# Sequence changes in a minibinder against ribosomal protein uL23

The target was large ribosomal subunit protein uL23.

Target sequence: MNLYEVLRRPLISEKNSVQAVQNKYVFEIAKGANKRMVKLAVEQAFNVTVEDVNMLHIPGKQKRMGRNLVQTAGLRKAIITLKEGDKITLFEGV

Starting binder sequence: GLSEAEREVRLEQRAATEHIQHQFSFLKAQGANPDKPYSPELIRKRIEHGERLVAEYRERLARETDPRERRYLEIYIEGREELLARLRRQ

In silico complex, binder last:
């Protein structure tokens, strides 16, 4: 897996009022990425220091597609905690 | 339909995604080592690249008449300028 392809897009929280207190950021990540790759990708992409990475998988939904039962693609995400004083400007709200 | 706040969030997400894509595309083109800190030369190149993007997006903003696209361009430029300020402090 190429490090520069690990981060797919940021996921902005619907309740932005909590973001400034928590110093946490969420990204959709590529399938197969591990904590080390995510940490490095965020540090390299945004020039910050990552203190912690929490990996989550949101399973896909089962759908009927014609006669078959199929599962839609799930979502892999990582919750990133930055070193105090570091921030990713686009997530600090508007 | 979407509220103004919801539209703003969507524009922010779009801009943030494009920032990631532009930065990673550039770093890949430079052959940046994913396991090492950025060299002073790479930091300088990242600054120059970001400055070119800001200039390009300011020119687009000067021509753009759609209020939604204008707001998107403003958001993108603001985020890129904050990153540039960070890089210059290194």
């Amino acid at each position: 897996m190429n490090l520069y392809e690990v981060l797919r897009r940021p996921l902005i929280s619907e309740k932005n009022s909590v973001q400034a207190v928590q110093n946490k950021y969420v990204f959709e990540i590529a399938k197969g990425a591990n904590k080390r790759m995510v940490k490095l990708a965020v540090e390299q992409a945004f020039n910050v220091t990552v203190e912690d990475v929490n990996m989550l998988h949101i399973p896909g939904k089962q759908k009927r597609m014609g006669r078959n039962l199929v599962q839609t693609a799930g979502l892999r995400k990582a919750i990133i905690t930055l070193k105090e004083g570091d921030k990713i400007t686009l997530f600090e709200g508007v | 339909g979407l509220s103004e706040a919801e539209r703003e969030v969507r524009l922010e997400q779009r801009a943030a995604t494009e920032h990631i894509q532009h930065q990673f595309s550039f770093l890949k083109a430079q052959g940046a080592n994913p396991d090492k800190p950025y060299s002073p030369e790479l930091i300088r190149k990242r600054i120059e690249h970001g400055e070119r993007l800001v200039a390009e997006y300011r020119e687009r903003l000067a021509r753009e008449t759609d209020p939604r696209e204008r707001r998107y361009l403003e958001i993108y430029i603001e985020g890129r300028e904050e990153l540039l300020a960070r890089l210059r402090r290194q």

All structures and binding outcomes here were predicted by computation, and none was measured.

Variant 1. F24V and Y38P changed helix 1 and a loop of the starting binder, which had no reliable placement on the target. With both changes made, recognition was predicted to deteriorate. The variant could not be placed either, so no contacts explained the result.

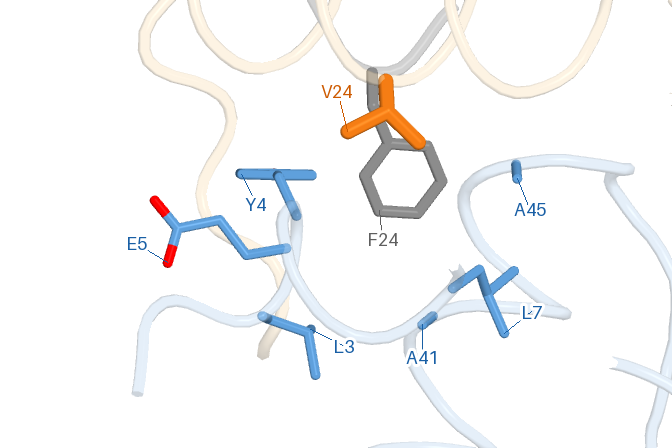
F24V near target Tyr4, Ala41 and Ala45, with the old side chain gray, the new one orange and target residues blue. Each close-up shows one of several predicted models, with close polar atoms joined by dashes; the text follows the consensus of the predictions, so the two can differ.

Variant 2. G79L and E82H altered helix 3, where neither old residue had assignable contacts. With this pair, the binder was expected to bind less avidly. Its position remained uncertain, and the start stayed as the parent sequence.

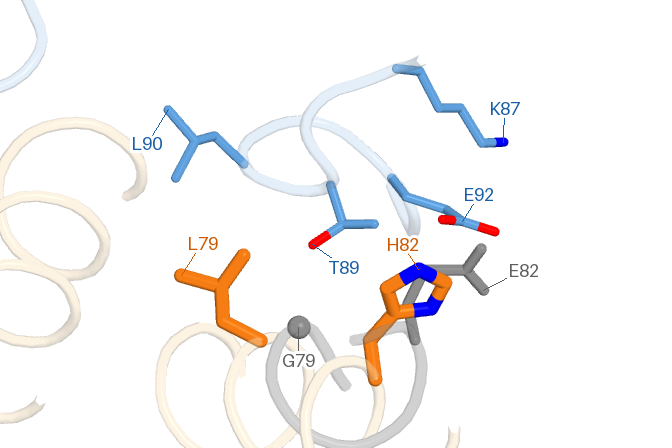
E82H and G79L near target Lys87, Thr89, Leu90 and Glu92.

Variant 3. L27E and N33D put acidic groups into helix 1 and the following loop, again at positions without defined partners. Predicted affinity sank below that of the parent sequence. There was no dependable geometry to say why.

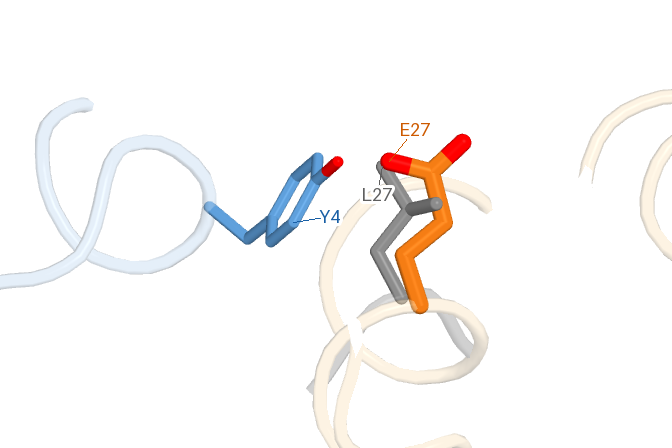
L27E near target Tyr4, with the old binder superimposed on the new pose.

Variant 4. Q23T replaced a helix 1 glutamine whose contacts were likewise unknown. Modelled recognition improved greatly, and this became the parent sequence. The binder now had a defined placement, with Thr23 against target Ala45. A shorter side chain may have let the helix sit closer to the target.

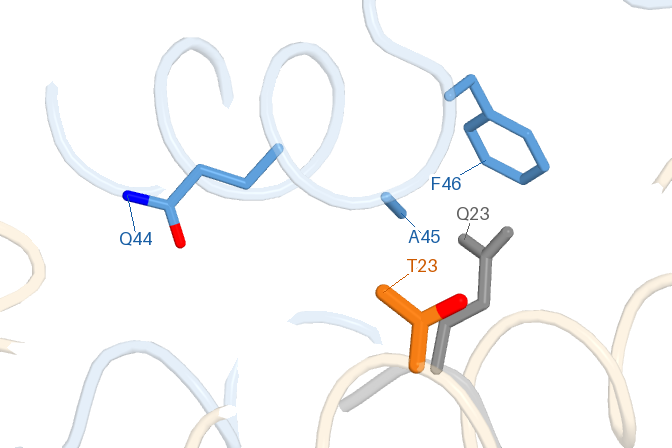
Q23T beside target Gln44, Ala45 and Phe46.

Variant 5. E12R and G79D replaced a glutamate salt-bridged to target Lys15 and a glycine that grazed target Thr89 and Leu90. With these changes, the binder was predicted to bind more avidly, and both were carried forward. Arg12 hydrogen-bonded to the target backbone at Thr89, Leu90 and Glu92, while Asp79 rested on Leu90. Arginine suits exposed carbonyls, which may have outweighed some lost packing at binder Ala16 and His19, although neither change was tested alone.

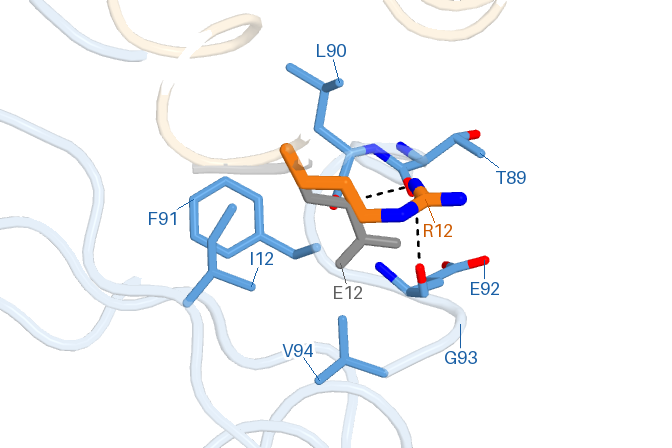
E12R beside target Thr89, Leu90 and Glu92.

Variant 6. H19L replaced a helix 1 histidine that hydrogen-bonded to the backbone of target Ala45 and lay against Phe46. Computed affinity fell far below that of the parent sequence. Leu19 only brushed target Phe46 and Leu90, and binder Arg12 lost part of its backbone bonding. Leucine cannot supply the imidazole's hydrogen bond, which probably helped to position the helix.

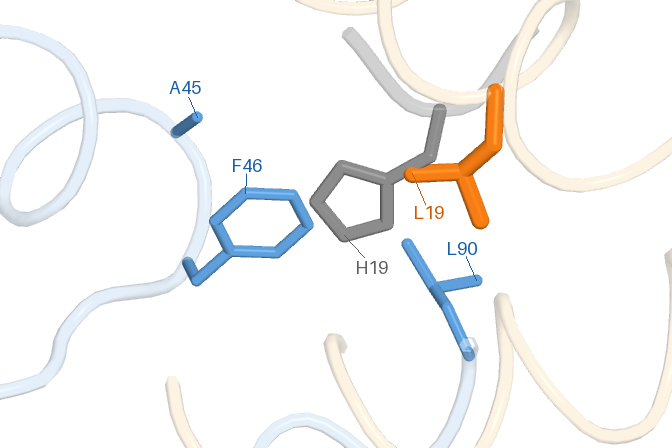
H19L beside target Ala45, Phe46 and Leu90.

Variant 7. H19Y exchanged the same histidine, at target Ala45 and Phe46, for a larger ring. Recognition was predicted to deteriorate sharply. Tyr19 packed against target Phe46 and Leu90 but made no bond to Ala45, and binder Ile20, Thr23 and Phe24 each lost packing. Together with the leucine result, this suggested that histidine's size and hydrogen-bond geometry mattered more than hydrophobic surface.

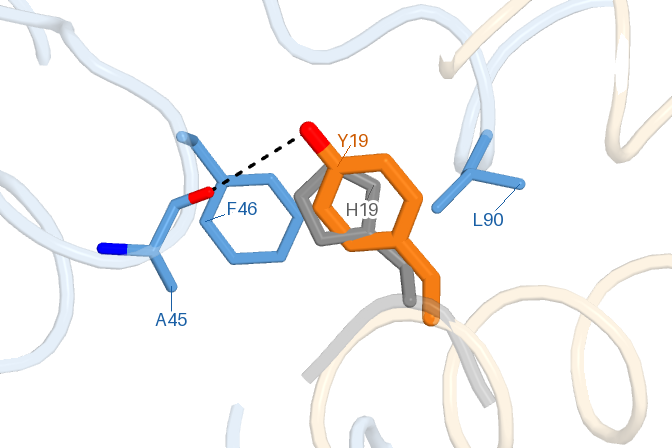
H19Y beside target Ala45, Phe46 and Leu90.

Variant 8. F24V shortened a side chain nestled among target Tyr4, Ala41, Gln44 and Ala45. P34D replaced a loop proline that touched target Leu3 and Tyr4 and bonded through its backbone to Gln44. With both, the binder was expected to bind far less avidly. Val24 kept only Tyr4 and Asp34 only Leu3, so thinner coverage of this patch was the likely cost.

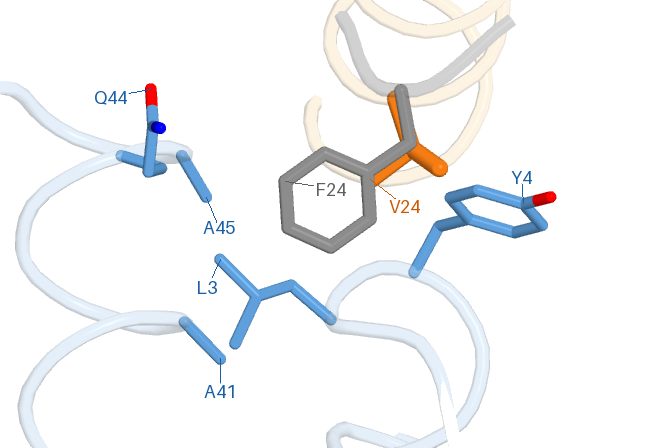
F24V beside target Tyr4, Ala41, Gln44 and Ala45.

Variant 9. L27F and L83F enlarged leucines that lay against target Tyr4 and against target Phe46 and Asn47, respectively. Predicted affinity dropped far below that of the parent sequence. Both rings kept those partners, and Phe27 also reached target Gln44, but binder Arg12, Ile20 and Phe24 lost contacts. Extra bulk at either site may have disturbed the seating of helix 1.

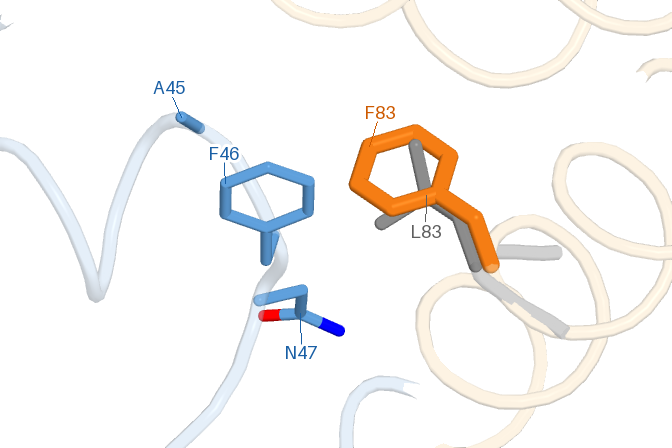
L83F beside target Ala45, Phe46 and Asn47.

Variant 10. F24Y added a hydroxyl to the ring lying against target Tyr4 and Ala45, and Q90M replaced the terminal glutamine that hydrogen-bonded to target Asn47. Modelled recognition continued essentially unaltered, and the parent sequence was retained. Tyr24 kept Tyr4 and Ala45 and bonded to the backbone of target Ala41, while Met90 scarcely reached Asn47. Keeping the ring seemed sufficient, though a gain and a loss could have cancelled.

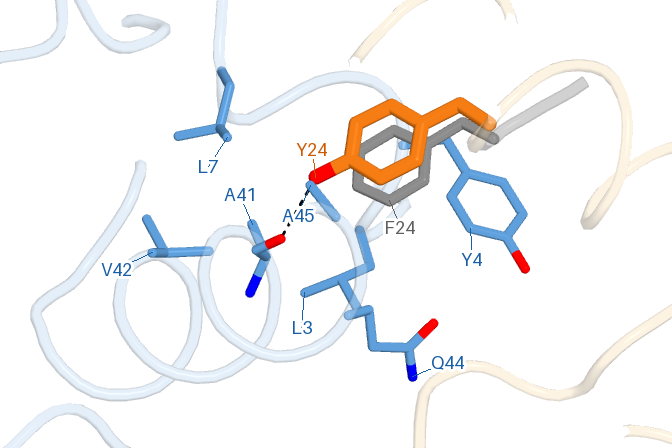
F24Y beside target Tyr4, Ala41, Gln44 and Ala45.

Variant 11. R12Y removed the arginine that held the target backbone at Thr89, Leu90 and Glu92, and L87K replaced a helix 3 leucine touching target Asn47. With this pair, the binder was predicted to bind less avidly. Tyr12 lay on target Leu90, Gly93 and Val94 without those hydrogen bonds, and Lys87 hardly met Asn47. Packing was probably a poor substitute for arginine's bonds, but the lysine may also have contributed.

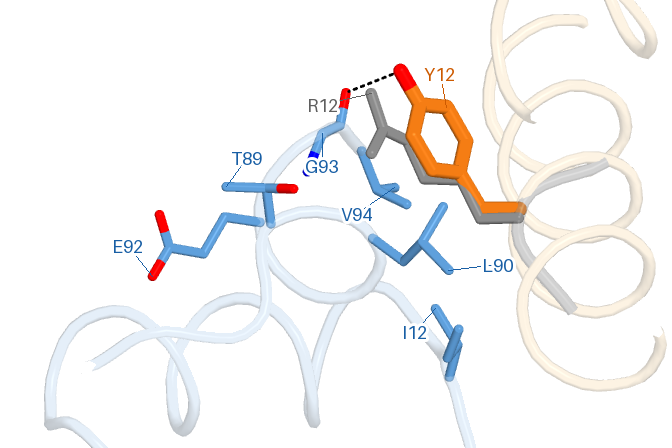
R12Y beside target Leu90, Glu92, Gly93 and Val94.

Variant 12. Q13I replaced a helix 1 glutamine bonded to the backbone of target Pro10 and Ile12, and F24S removed the ring from the patch around target Tyr4 and Ala45. Computed affinity sank far below that of the parent sequence. Ile13 kept only packing with Ile12. Ser24 touched Tyr4 and bonded to its backbone but no longer reached Ala41, Gln44 or Ala45, again suggesting a need for the ring.

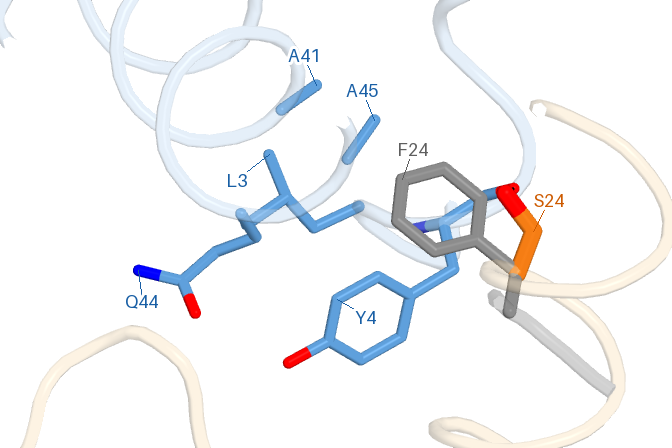
F24S beside target Tyr4, Ala41, Gln44 and Ala45.

Variant 13. Q13E and P34D put acids in place of the glutamine at target Pro10 and Ile12 and the proline at target Leu3, Tyr4 and Gln44. Recognition was predicted to stay about the same, and neither change was kept. Glu13 merely touched Ile12, and Asp34 only Leu3. The lost contacts therefore looked dispensable, which pointed to position 24 as the main liability in variants 8 and 12.

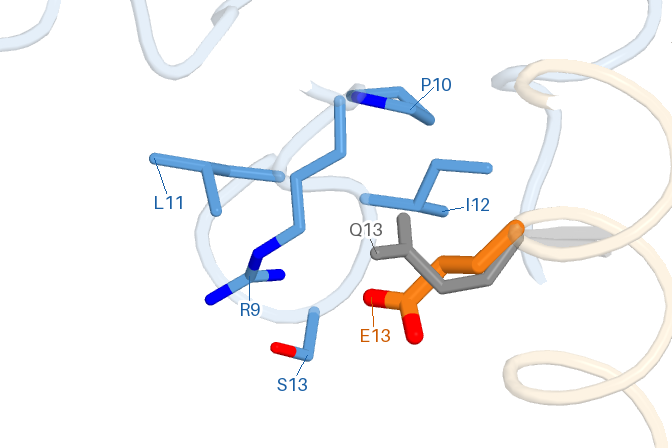
Q13E beside target Pro10, Leu11 and Ile12.

Variant 14. V9I lengthened a helix 1 valine resting on target Ile12 and Val94, while F24I put a branched aliphatic group where the ring had met target Tyr4, Ala41, Gln44 and Ala45. With both, the binder was expected to bind much less avidly. Ile9 contacted target Ile12, Ser13 and Glu14, but Ile24 held only Tyr4. Hydrophobicity apparently could not replace the ring's reach, although V9I was not tested separately.

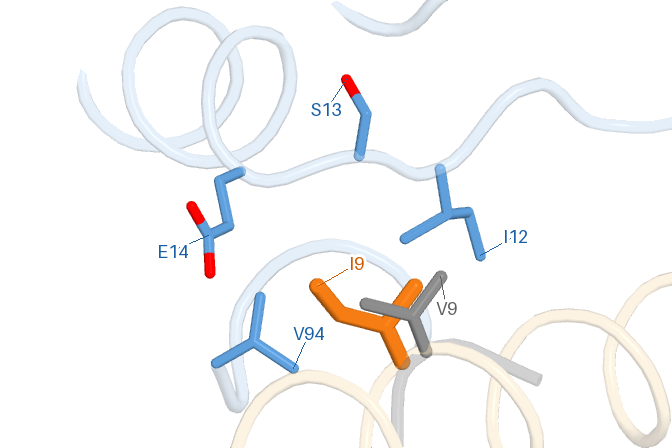
V9I beside target Ile12, Ser13, Glu14 and Val94.

Variant 15. Y38Q replaced a loop tyrosine that packed against and hydrogen-bonded to target Gln44, and D79G restored glycine where aspartate had touched target Leu90. Predicted affinity rose above that of the parent sequence, and both changes were carried forward. The new residues made only glancing contacts, but binder Ala16 and His19 regained their packing on target Leu90. Removing a carboxylate from beside that leucine may have helped, though the gain could not be assigned to either change.

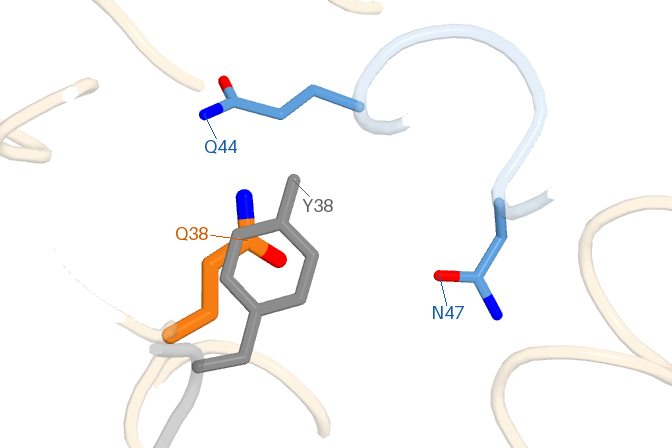
Y38Q beside target Gln44 and Asn47.

Variant 16. A16M enlarged a helix 1 alanine that sat on target Pro10 and Leu90, and L83I reshaped the leucine at target Phe46 and Asn47. Modelled recognition deteriorated. Met16 additionally reached target Phe46, Ile88 and Phe91, whereas Ile83 lost Asn47, and binder Val9, Gln13 and Gln90 also lost contacts. The methionine may have crowded the interface, or isoleucine may have fitted helix 3 less well.

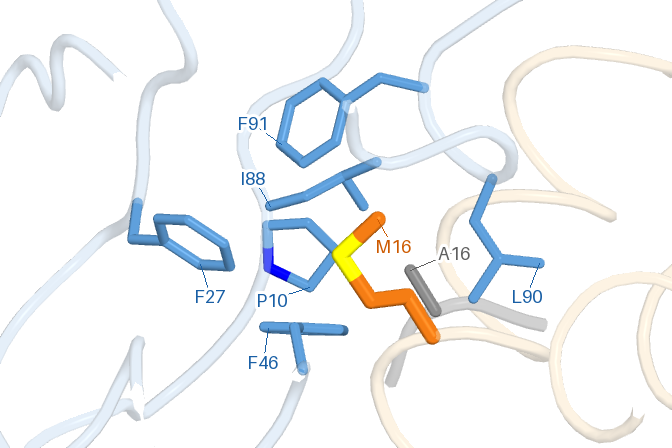
A16M beside target Pro10, Phe46, Ile88, Leu90 and Phe91.

Variant 17. R86W replaced a helix 3 arginine that hydrogen-bonded to the backbone of target Phe46 and Lys87, lay along Asn47 and Val48, and bonded through its own backbone to Asn47. With tryptophan, the binder was predicted to bind far less avidly. Trp86 kept only the packing with Asn47. A rigid indole probably could not bridge the backbone groups that arginine had reached.

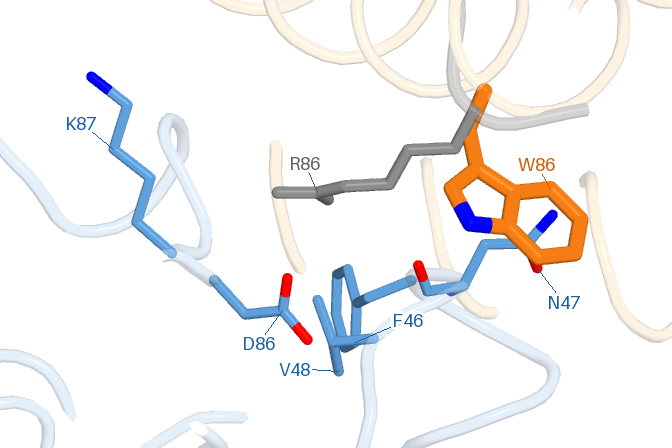
R86W beside target Phe46, Asn47, Val48 and Lys87.

Variant 18. A16W and R86H replaced the alanine on target Pro10 and Leu90 and the arginine bridging target Phe46 and Lys87. Computed affinity fell far below that of the parent sequence. Trp16 added packing with target Phe46 and Ile88, while His86 held on to Asn47 alone. Loss of the bridge was a plausible cause, as in variant 17, and bulk at position 16 may have added to it.

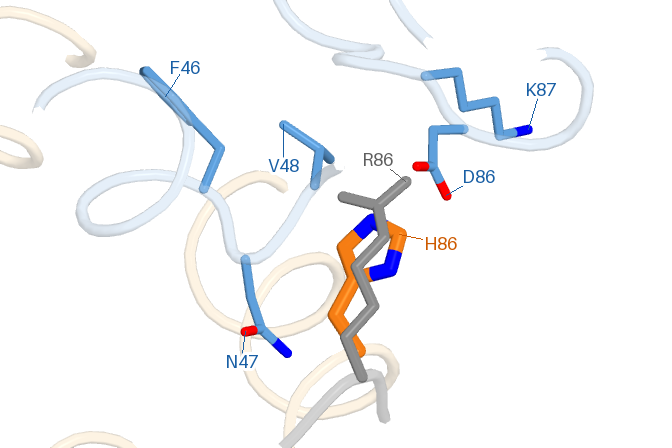
R86H beside target Phe46, Asn47, Val48 and Lys87.

The best design was variant 15, which carried E12R, Q23T and Y38Q and was predicted to bind far better than the start, with a confidently modelled interface.

Final binder sequence: GLSEAEREVRLRQRAATEHIQHTFSFLKAQGANPDKPQSPELIRKRIEHGERLVAEYRERLARETDPRERRYLEIYIEGREELLARLRRQ

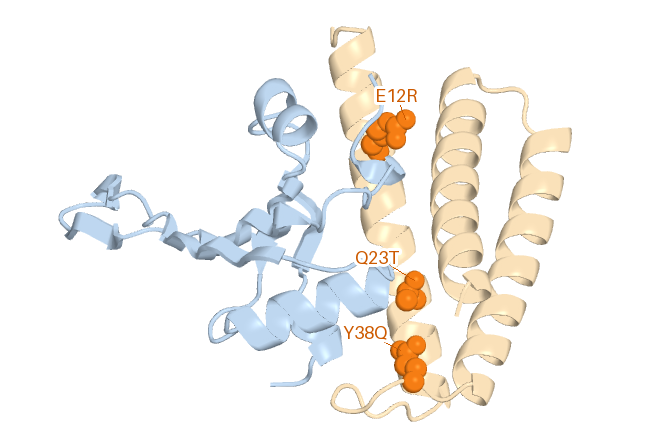
The whole final complex, with the target pale blue, the binder pale orange and side chains that differ from the start as orange spheres.

Overall, the predictions favored a binder that hydrogen-bonded to the target's exposed backbone, using Arg12 at target Thr89, Leu90 and Glu92, His19 at target Ala45, and Arg86 at target Phe46 and Lys87. Single changes supported His19 and Arg86, whereas the evidence for Arg12 came from pairs. The models also favored an aromatic ring, phenylalanine or tyrosine, at binder position 24 to span target Tyr4 and Ala45. Threonine was strongly preferred to glutamine at position 23, perhaps for its compactness, since it no longer packed against the target in the final model.

The predictions argued against trading those backbone bonds for hydrophobic packing and against shrinking residue 24. Less certainly, they disfavored added bulk at binder positions 16, 27 and 83 and preferred glycine at 79. Near target Phe46 and Leu90, small binder residues that left room for their neighbors appeared to serve better than large ones that touched more of the target.